Antibody substitutions at a protein adenylyltransferase interface

The starting design is an antibody Fv modelled against a helix and a neighboring strand of its target, a protein adenylyltransferase.

Target: MTGTPHVPVPYGEIRQICRKHHIRKLSLFGSVLREDFGPESDIDILVEFEEGHTPGFFRLFAIREELSRAFGGKEIDLLTPGDLSRYFRDDVLAAAEVCYAEG

Starting design: VH: EVQLVESGGGLVQPGRSLRLSCTASGFTFSKYEMDWVRQAPGKGLEWVAEILNKIHNYHTEYAESVKGRFTISRDDSKSIVYLQMNSLRTEDTALYYCTREAKLVSDDDSGYAMDVWGKGTTVTVSS VL: DIQMTQSPSSVSASVGDRVTITCRASQSIDLDLNWYQQKPGKAPKLLIYKASSLQSGVPSRFSGSGSGTDFTLTISSLQPEDFASYFCQQFDGLPYTFGGGTKVEME

Co-folded model of the target and the binder:
């Protein structure tokens, strides 16, 4: 079941970050959607980039920092679908809570 | 074919309320973010409010000059965006446009713009 | 807020003239600058997005250039239907702000 995020979701800031960095879809997954989310938990974020806009290391780091600021300084674990284990990928994608999708 | 048609403007006294409506047609309304932009007589264009679509939880943003007095909302089943304007002031006098935000794509780039505008509806606030 | 300063406020020109309109942002907006045309009594119409990309159906005599803080709209050979007001708009961040407009009128 897709759970309600256990943090406030800054939809406006997320949209600006996604437009700036050519992200076509951004989702929350992992413990932020579950009851075991705590004050020391990372926020797991899944991003899909527009075709032809896959970032290099430095831009990916910048995106993570911008998202951390948008979430009030919480630590961000930023992943793409390709970073997910093939064993868990389908389950993660099915349970993810979409917070941004390009229209 | 793509159209936005505003209505609900009029002459009102300061402190009163008006509700503007914008009816959309010719496109899948529920996929788009929508805005209100106003143009005071002899002045430039001023962004007023935006409302995001369902995926973005219908998040809203407001210009500081209207925050707390105006409320943007939408009804996706009717393809209508609304602007509820409370505690109107003389400086709210303007032609109010409804706009659609869109992502525009070329071969090697993309950008966002207000690609469809309505003809506007006039709000006059005077004693 | 990002302030957009547009100049000139008006220009008198003849058919066939080259017209240049400038827009300056109070801080860098990268390429997130749009241009709109508005004829009297009509809705604004998108001409250019992302500083230099022409919207579908816009004649090639319109061009945009610039990045960062300084942007230009050029009409290479003015046509009778181009007498209108022109507005720039930054789309880098909220609140989305517009330039004050430039009225292009027949001499």
């Amino acid at each position: 079941m897709t759970g309600t995020p256990h943090v406030p979701v800054p939809y406006g800031e997320i949209r600006q970050i996604c437009r700036k960095h050519h992200i076509r879809k951004l989702s929350l997954f992992g413990s932020v959607l579950r009851e075991d989310f705590g004050p020391e938990s990372d926020i797991d974020i899944l991003v899909e980039f527009e075709e032809g806009h896959t970032p290099g290391f430095f831009r990916l780091f910048a995106i993570r920092e911008e998202l951390s600021r948008a979430f009030g300084g919480k630590e961000i674990d930023l992943l793409t679908p390709g970073d997910l284990s093939r064993y868990f990928r389908d389950d993660v994608l099915a349970a993810a809570e979409v917070c941004y999708a390009e229209g | 074919e793509v159209q936005l048609v505003e209505s609900g403007g009029g002459l009102v006294q300061p402190g009163r309320s008006l509700r503007l409506s914008c009816t959309a047609s010719g496109f899948t309304f529920s996929k788009y973010e929508m805005d209100w932009v106003r143009q005071a007589p002899g002045k430039g264009l001023e962004w007023v409010a935006e409302i995001l679509n369902k995926i973005h939880n219908y998040h809203t943003e407001y210009a500081e000059s209207v925050k707390g007095r105006f409320t943007i909302s939408r009804d996706d089943s009717k393809s209508i965006v609304y602007l509820q304007m409370n505690s109107l002031r003389t400086e709210d006098t303007a032609l109010y446009y409804c706009t659609r935000e869109a992502k525009l794509v070329s071969d090697d780039d993309s950008g966002y713009a207000m690609d469809v505008w309505g003809k506007g509806t006039t709000v006059t606030v005077s004693s | 807020d990002i302030q957009m300063t547009q100049s000139p406020s008006s220009v008198s020109a003849s058919v066939g003239d080259r017209v240049t309109i400038t827009c300056r942002a109070s801080q860098s907006i990268d390429l997130d600058l749009n241009w709109y045309q508005q004829k009297p009594g009509k809705a604004p119409k998108l001409l250019i997005y992302k500083a230099s990309s022409l919207q579908s159906g816009v004649p090639s005599r319109f061009s945009g250039s610039g990045s960062g803080t300084d942007f230009t709209l050029t009409i290479s050979s003015l046509q009778p239907e181009d007498f209108a007001s022109y507005f720039c708009q930054q789309f880098d961040g909220l609140p989305y702000t517009f330039g004050g407009g430039t009225k292009v009128e027949m001499e």

With each chain numbered sequentially, heavy Glu33, Glu50 and Glu101 form salt bridges with the target's Arg15 and Arg19 pair. Heavy Tyr112 and light Tyr96 meet the same helix. CDR-H2 spans target Tyr11, Tyr100 and Ala101, while heavy Lys103 pairs with target Glu50 and Glu102. All structures and binding outcomes here are computed, not measured.

How is the heavy N57W/K103Y variant predicted to bind compared with the starting design? Far more weakly. The substitutions replace Asn57, which touches target Tyr11, and remove the charge behind Lys103's salt bridges. No reliable pose emerges, so neither change can be singled out. The starting design remains the parent sequence, on which trials are built until one improves on it.

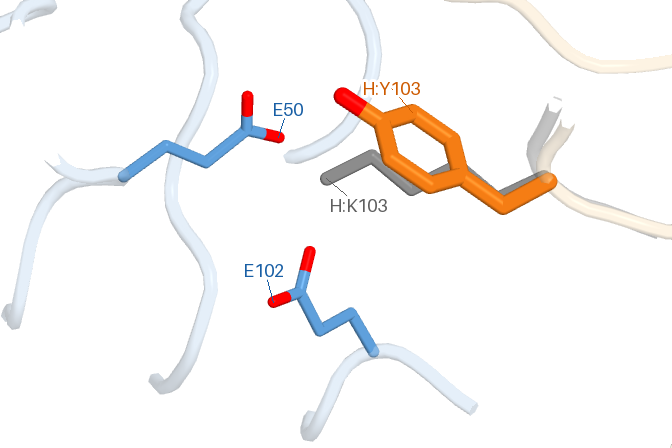
Heavy K103Y, overlaid on the parent pose near target Glu50 and Glu102, with the old side chain gray, the new orange and target residues blue. Throughout, dashed lines are the polar contacts of just the one model drawn; a bond that most other predictions lack is treated as absent in the text.

Does heavy K103Y with light F91T retain, exceed or fall short of the parent sequence's predicted binding? It falls far short. Light Phe91 only grazes target Arg19, whereas heavy Lys103 engages two target glutamates from CDR-H3. Again the complex is uncertain. The lost lysine charge is a plausible shared cause, though K103Y is never tested alone.

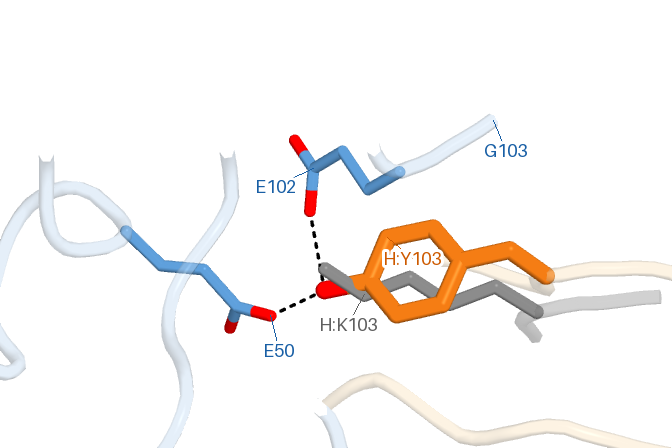
Heavy K103Y with target Glu50, Glu102 and Gly103.

Would heavy H56P/D107G be expected to bind less well than the parent sequence? Yes, much less well. His56 rests against target Tyr100 and hydrogen-bonds to the backbone of target Ala101, while Asp107 has no lasting contact. The variant cannot be placed reliably. Proline cannot donate a hydrogen bond, and either substitution could alter loop shape.

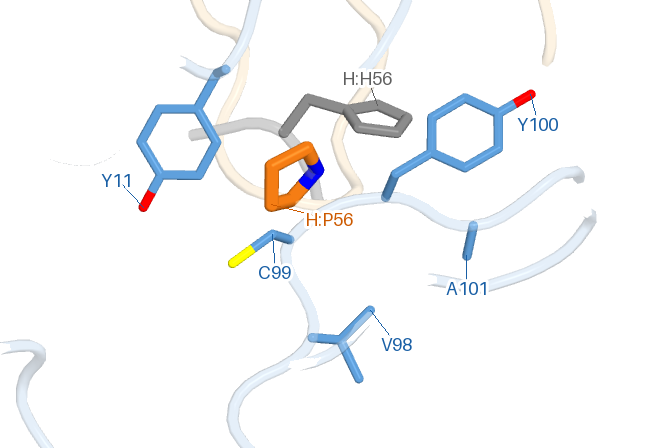
Heavy H56P with target Tyr11 and Val98 through Ala101.

Is light F91N/L94F predicted to be the better binder? Yes, and it becomes the parent sequence. Both CDR-L3 positions previously only brush the helix. Now Phe94 lies against target Arg15, and the backbones of light Asn91 and Asp92 hydrogen-bond to target Gln16. Together these gains appear to outweigh a lost hydrogen bond between heavy Tyr112 and target Tyr100.

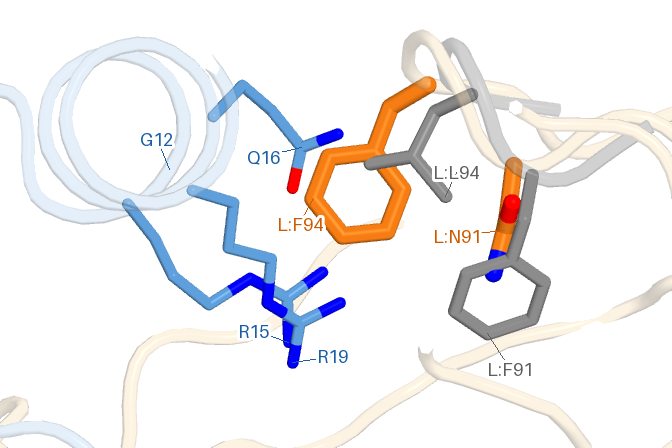
Light F91N/L94F with target Gly12, Arg15, Gln16 and Arg19.

How does the modelled binding of heavy E33D/H56Q compare with the parent sequence's? It is about the same, and the pair is not adopted. Glu33, in CDR-H1, by now bridges both target Arg15 and Arg19, as does the shorter Asp33. Gln56 still meets target Tyr100 but bonds to the target backbone at Cys99 instead of Ala101. Both replacements seem to preserve the original roles.

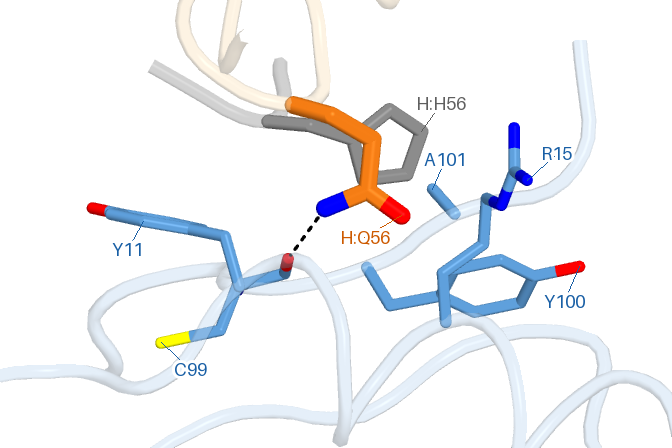
Heavy H56Q with target Cys99, Tyr100 and Ala101.

Does heavy I55R/H56Y match, surpass or trail the parent sequence in predicted binding? It trails by a wide margin, with no dependable pose. In the parent, Ile55 and His56 fit against target Ala101 and Tyr100. A long charged side chain beside a larger ring may be too much for this strand edge.

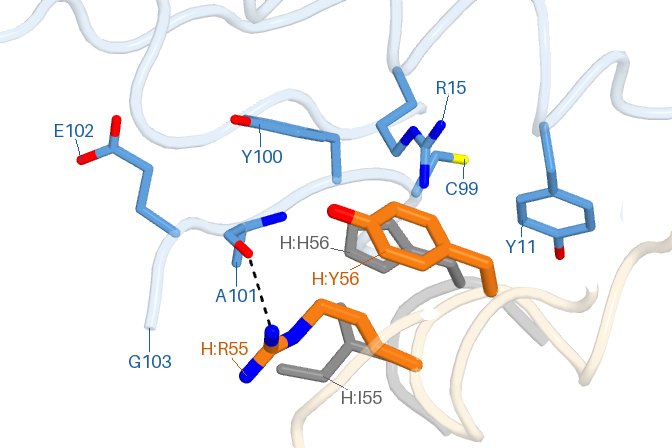
Heavy I55R/H56Y with target Tyr11, Arg15 and Cys99 through Gly103.

Would heavy E50T/L52I bind less well than the parent sequence? Yes, its predicted binding is weaker. Ile52 keeps leucine's contact with target Arg15, but the short, neutral Thr50 loses the salt bridge to that arginine and finds no steady partner. The missing charge is the likelier explanation.

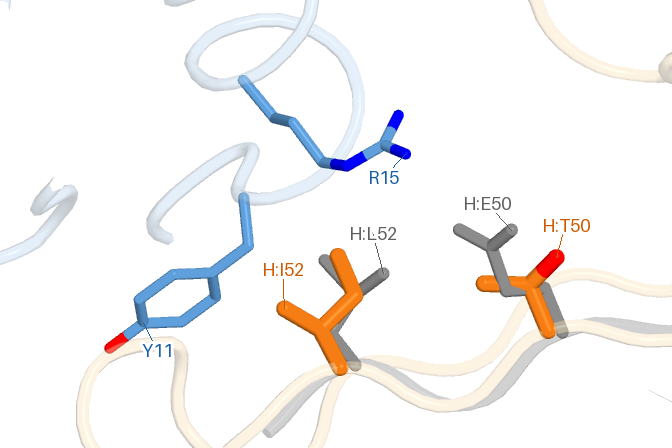
Heavy E50T/L52I with target Tyr11 and Arg15.

Is heavy N57Y with light D30R predicted to improve on the parent sequence? No, it is predicted to be worse. Tyr57 stays against target Tyr11 and adds hydrogen bonds to target Glu97 and the Val98 backbone. Arg30 lies against target Lys20, which Asp30 only skims. These added contacts do not explain the decline, although bringing two positive charges together may contribute.

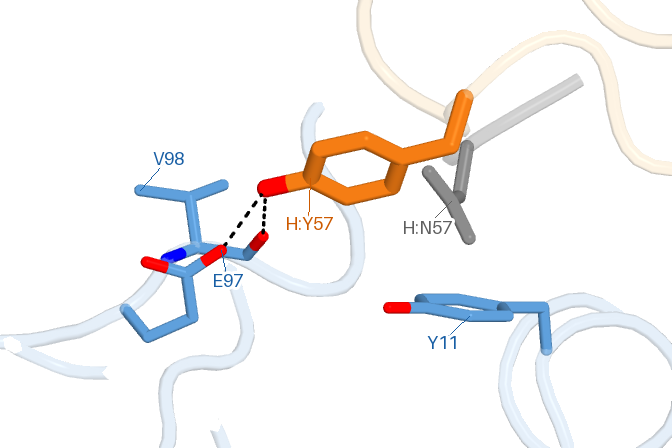
Heavy N57Y with target Tyr11, Glu97 and Val98.

How is heavy E33D/L52F expected to bind relative to the parent sequence? More tightly, and both substitutions are carried forward. Asp33 keeps both arginine salt bridges, and Phe52 covers target Gly12 as well as Arg15. Glycine's lack of a side chain plausibly leaves room for the ring. Elsewhere, light Asp30 gains a salt bridge to target Lys20 and light Phe94 leaves Arg15, so the gain cannot be assigned to one contact.

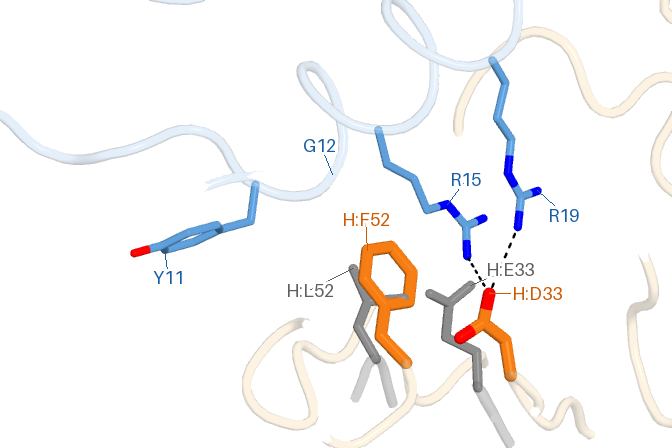
Heavy E33D/L52F with target Tyr11, Gly12, Arg15 and Arg19.

Does heavy K103R/Y112D retain, exceed or fall short of the parent sequence's computed binding? It falls far short, and its placement is unresolved. Arginine keeps the charge that Lys103 offers target Glu50 and Glu102, but changes its shape. Aspartate removes the ring lying against target Arg19. Complementary charge alone is apparently not enough at these two positions.

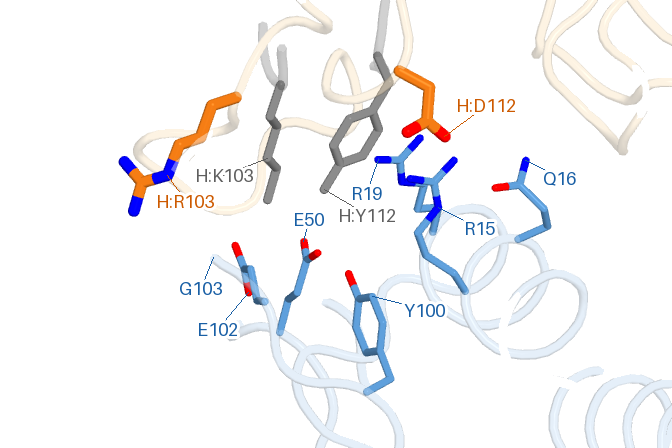
Heavy K103R/Y112D, overlaid on the parent pose near target Arg19, Glu50 and Glu102.

Would heavy E50R/H56F be expected to bind less well than the parent sequence? Yes, far less well, with no trustworthy pose. Arg50 puts a positive charge where glutamate pairs with target Arg15, and the Phe56 side chain cannot replace histidine's hydrogen bond to target Ala101. Either could be damaging.

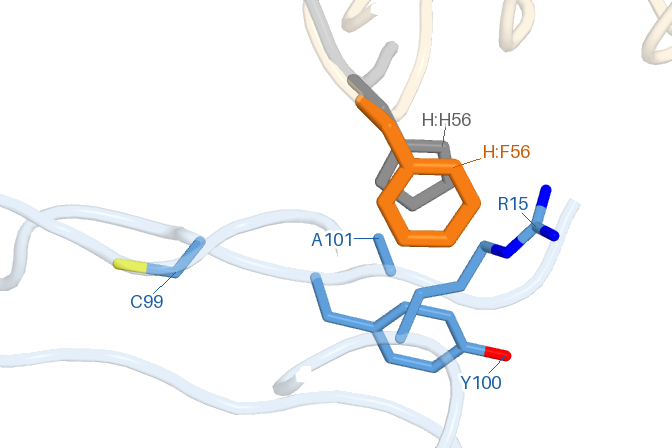
Heavy H56F, overlaid on the parent pose near target Tyr100 and Ala101.

Is heavy Y112S with light D30G predicted to be the better binder? No, it is predicted to be far worse. The small replacements give up Tyr112's ring against target Arg19 and Asp30's charge beside target Lys20. The variant finds no convincing pose, perhaps because it loses two holds on the helix at once.

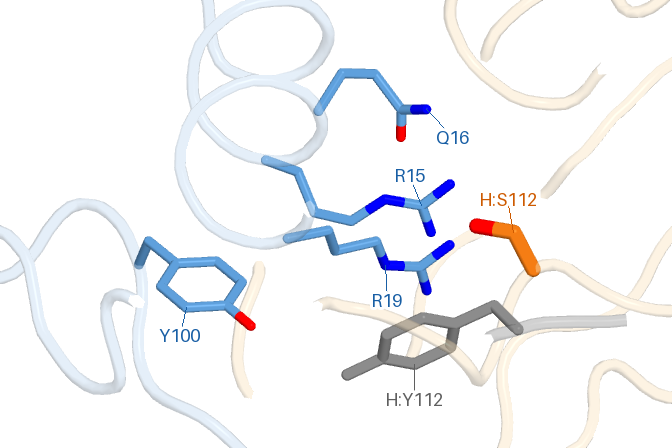
Heavy Y112S, overlaid on the parent pose near target Arg15, Gln16, Arg19 and Tyr100.

How does heavy Y32A/N53D bind compared with the parent sequence? It is predicted to bind more tightly and becomes the new parent. Neither position touches the target consistently before or after, so contacts do not explain the result. An indirect effect on neighboring heavy Asp33 and Phe52 is possible.

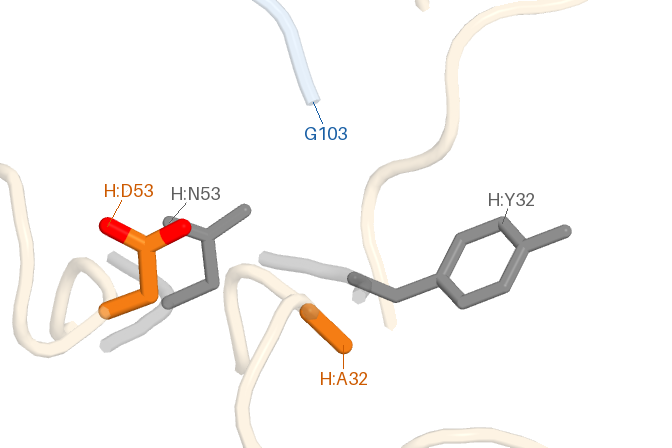
Heavy Y32A/N53D with target Gly103.

Does heavy E50F/F52K match, surpass or trail the parent sequence in modelled binding? It trails badly and yields no reliable complex. Phe50 removes an acidic partner of target Arg15, while Lys52 replaces the ring over target Gly12 and Arg15 with a positive charge. Both plausibly make the site less welcoming to arginine.

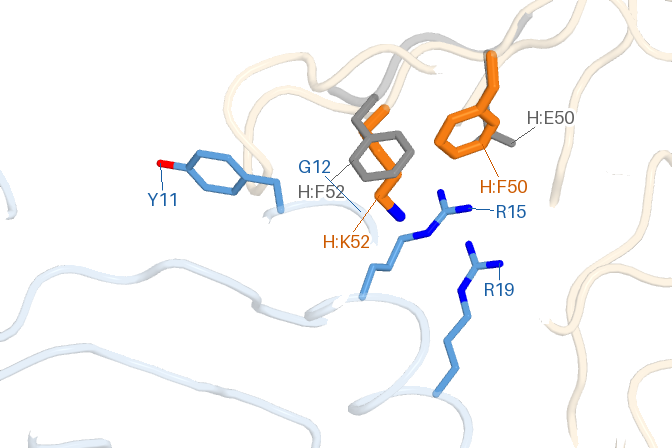
Heavy E50F/F52K, overlaid on the parent pose near target Gly12, Arg15 and Arg19.

Would heavy H56F/A102G bind less well than the parent sequence? Yes, it is predicted to bind much less well. Phe56 touches target Tyr11, Arg15 and Tyr100 but lacks histidine's bond to the target's Ala101 backbone. Heavy position 102 has no stable contact either way. Extra packing may be a poor exchange for that bond, though glycine could also loosen CDR-H3.

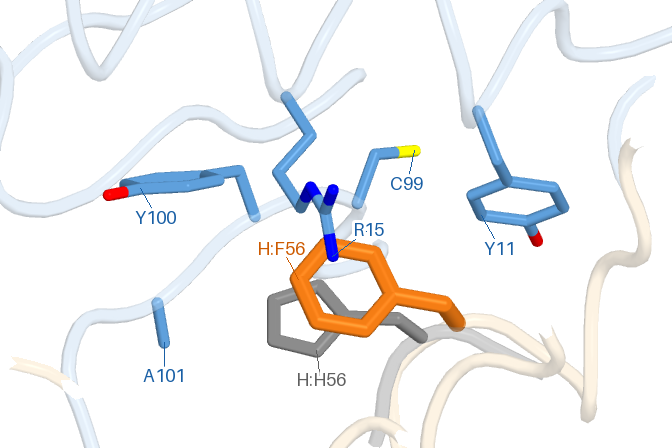
Heavy H56F with target Tyr11, Arg15, Tyr100 and Ala101.

Is heavy F52W with light Y96S predicted to improve on the parent sequence? No, it is predicted to be far worse. Trp52 still meets target Arg15 but trades Gly12 for Tyr11, and Ser96 loses tyrosine's hydrogen bonds to target Arg15 and Arg19. New contacts form elsewhere with target Gly12 and Gln16, while the losses include heavy Asp33's salt bridge to Arg19 and heavy Asn57's contact with Tyr11. The bulkier ring, the missing tyrosine or both may shift the interface.

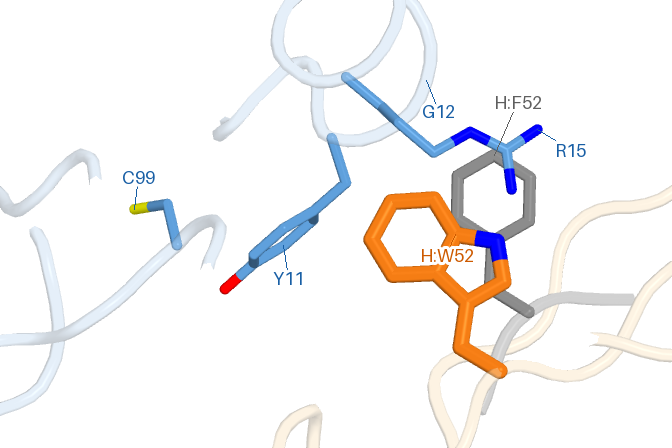
Heavy F52W with target Tyr11, Gly12, Arg15 and Cys99.

The best design overall combines light F91N/L94F with heavy Y32A/E33D/L52F/N53D. It has a confidently modelled interface and is predicted to bind far better than the starting design.

Final design: VH: EVQLVESGGGLVQPGRSLRLSCTASGFTFSKADMDWVRQAPGKGLEWVAEIFDKIHNYHTEYAESVKGRFTISRDDSKSIVYLQMNSLRTEDTALYYCTREAKLVSDDDSGYAMDVWGKGTTVTVSS VL: DIQMTQSPSSVSASVGDRVTITCRASQSIDLDLNWYQQKPGKAPKLLIYKASSLQSGVPSRFSGSGSGTDFTLTISSLQPEDFASYFCQQNDGFPYTFGGGTKVEME

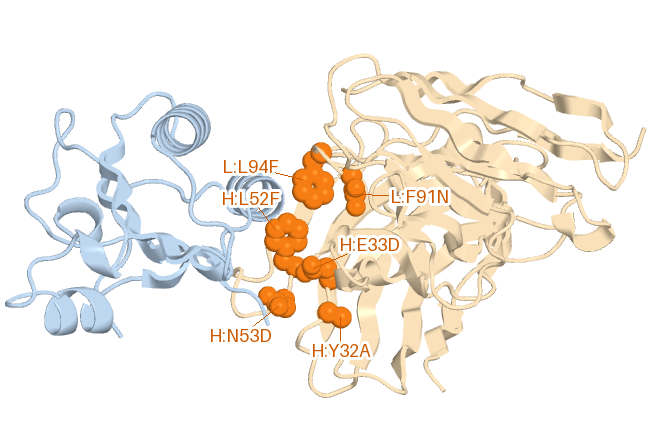
The final complex, with the target pale blue, the binder pale orange and side chains that differ from the start as orange spheres.

The predictions favor a binder that surrounds target Arg15 and Arg19 with acids and aromatic rings: carboxylates at heavy 33, 50 and 101, phenylalanine at heavy 52, and tyrosines at heavy 112 and light 96. Along the same helix, they favor an acid at light 30 for target Lys20, with light Phe94 and the backbone of light 91 and 92 meeting target Gln16. Beside the strand, heavy 56 appears to need a hydrogen-bonding side chain of moderate size, histidine or glutamine, while lysine at heavy 103 suits target Glu50 and Glu102.

Because the substitutions come in pairs, individual effects remain inferences. With that caution, the predictions argue against removing the acid at heavy 50, adding positive charge near the basic helix or at heavy 55, shrinking either tyrosine, or replacing heavy Lys103. They also disfavor tryptophan at heavy 52, large rings at heavy 57, and proline, phenylalanine or tyrosine at heavy 56, even where a larger side chain adds contacts.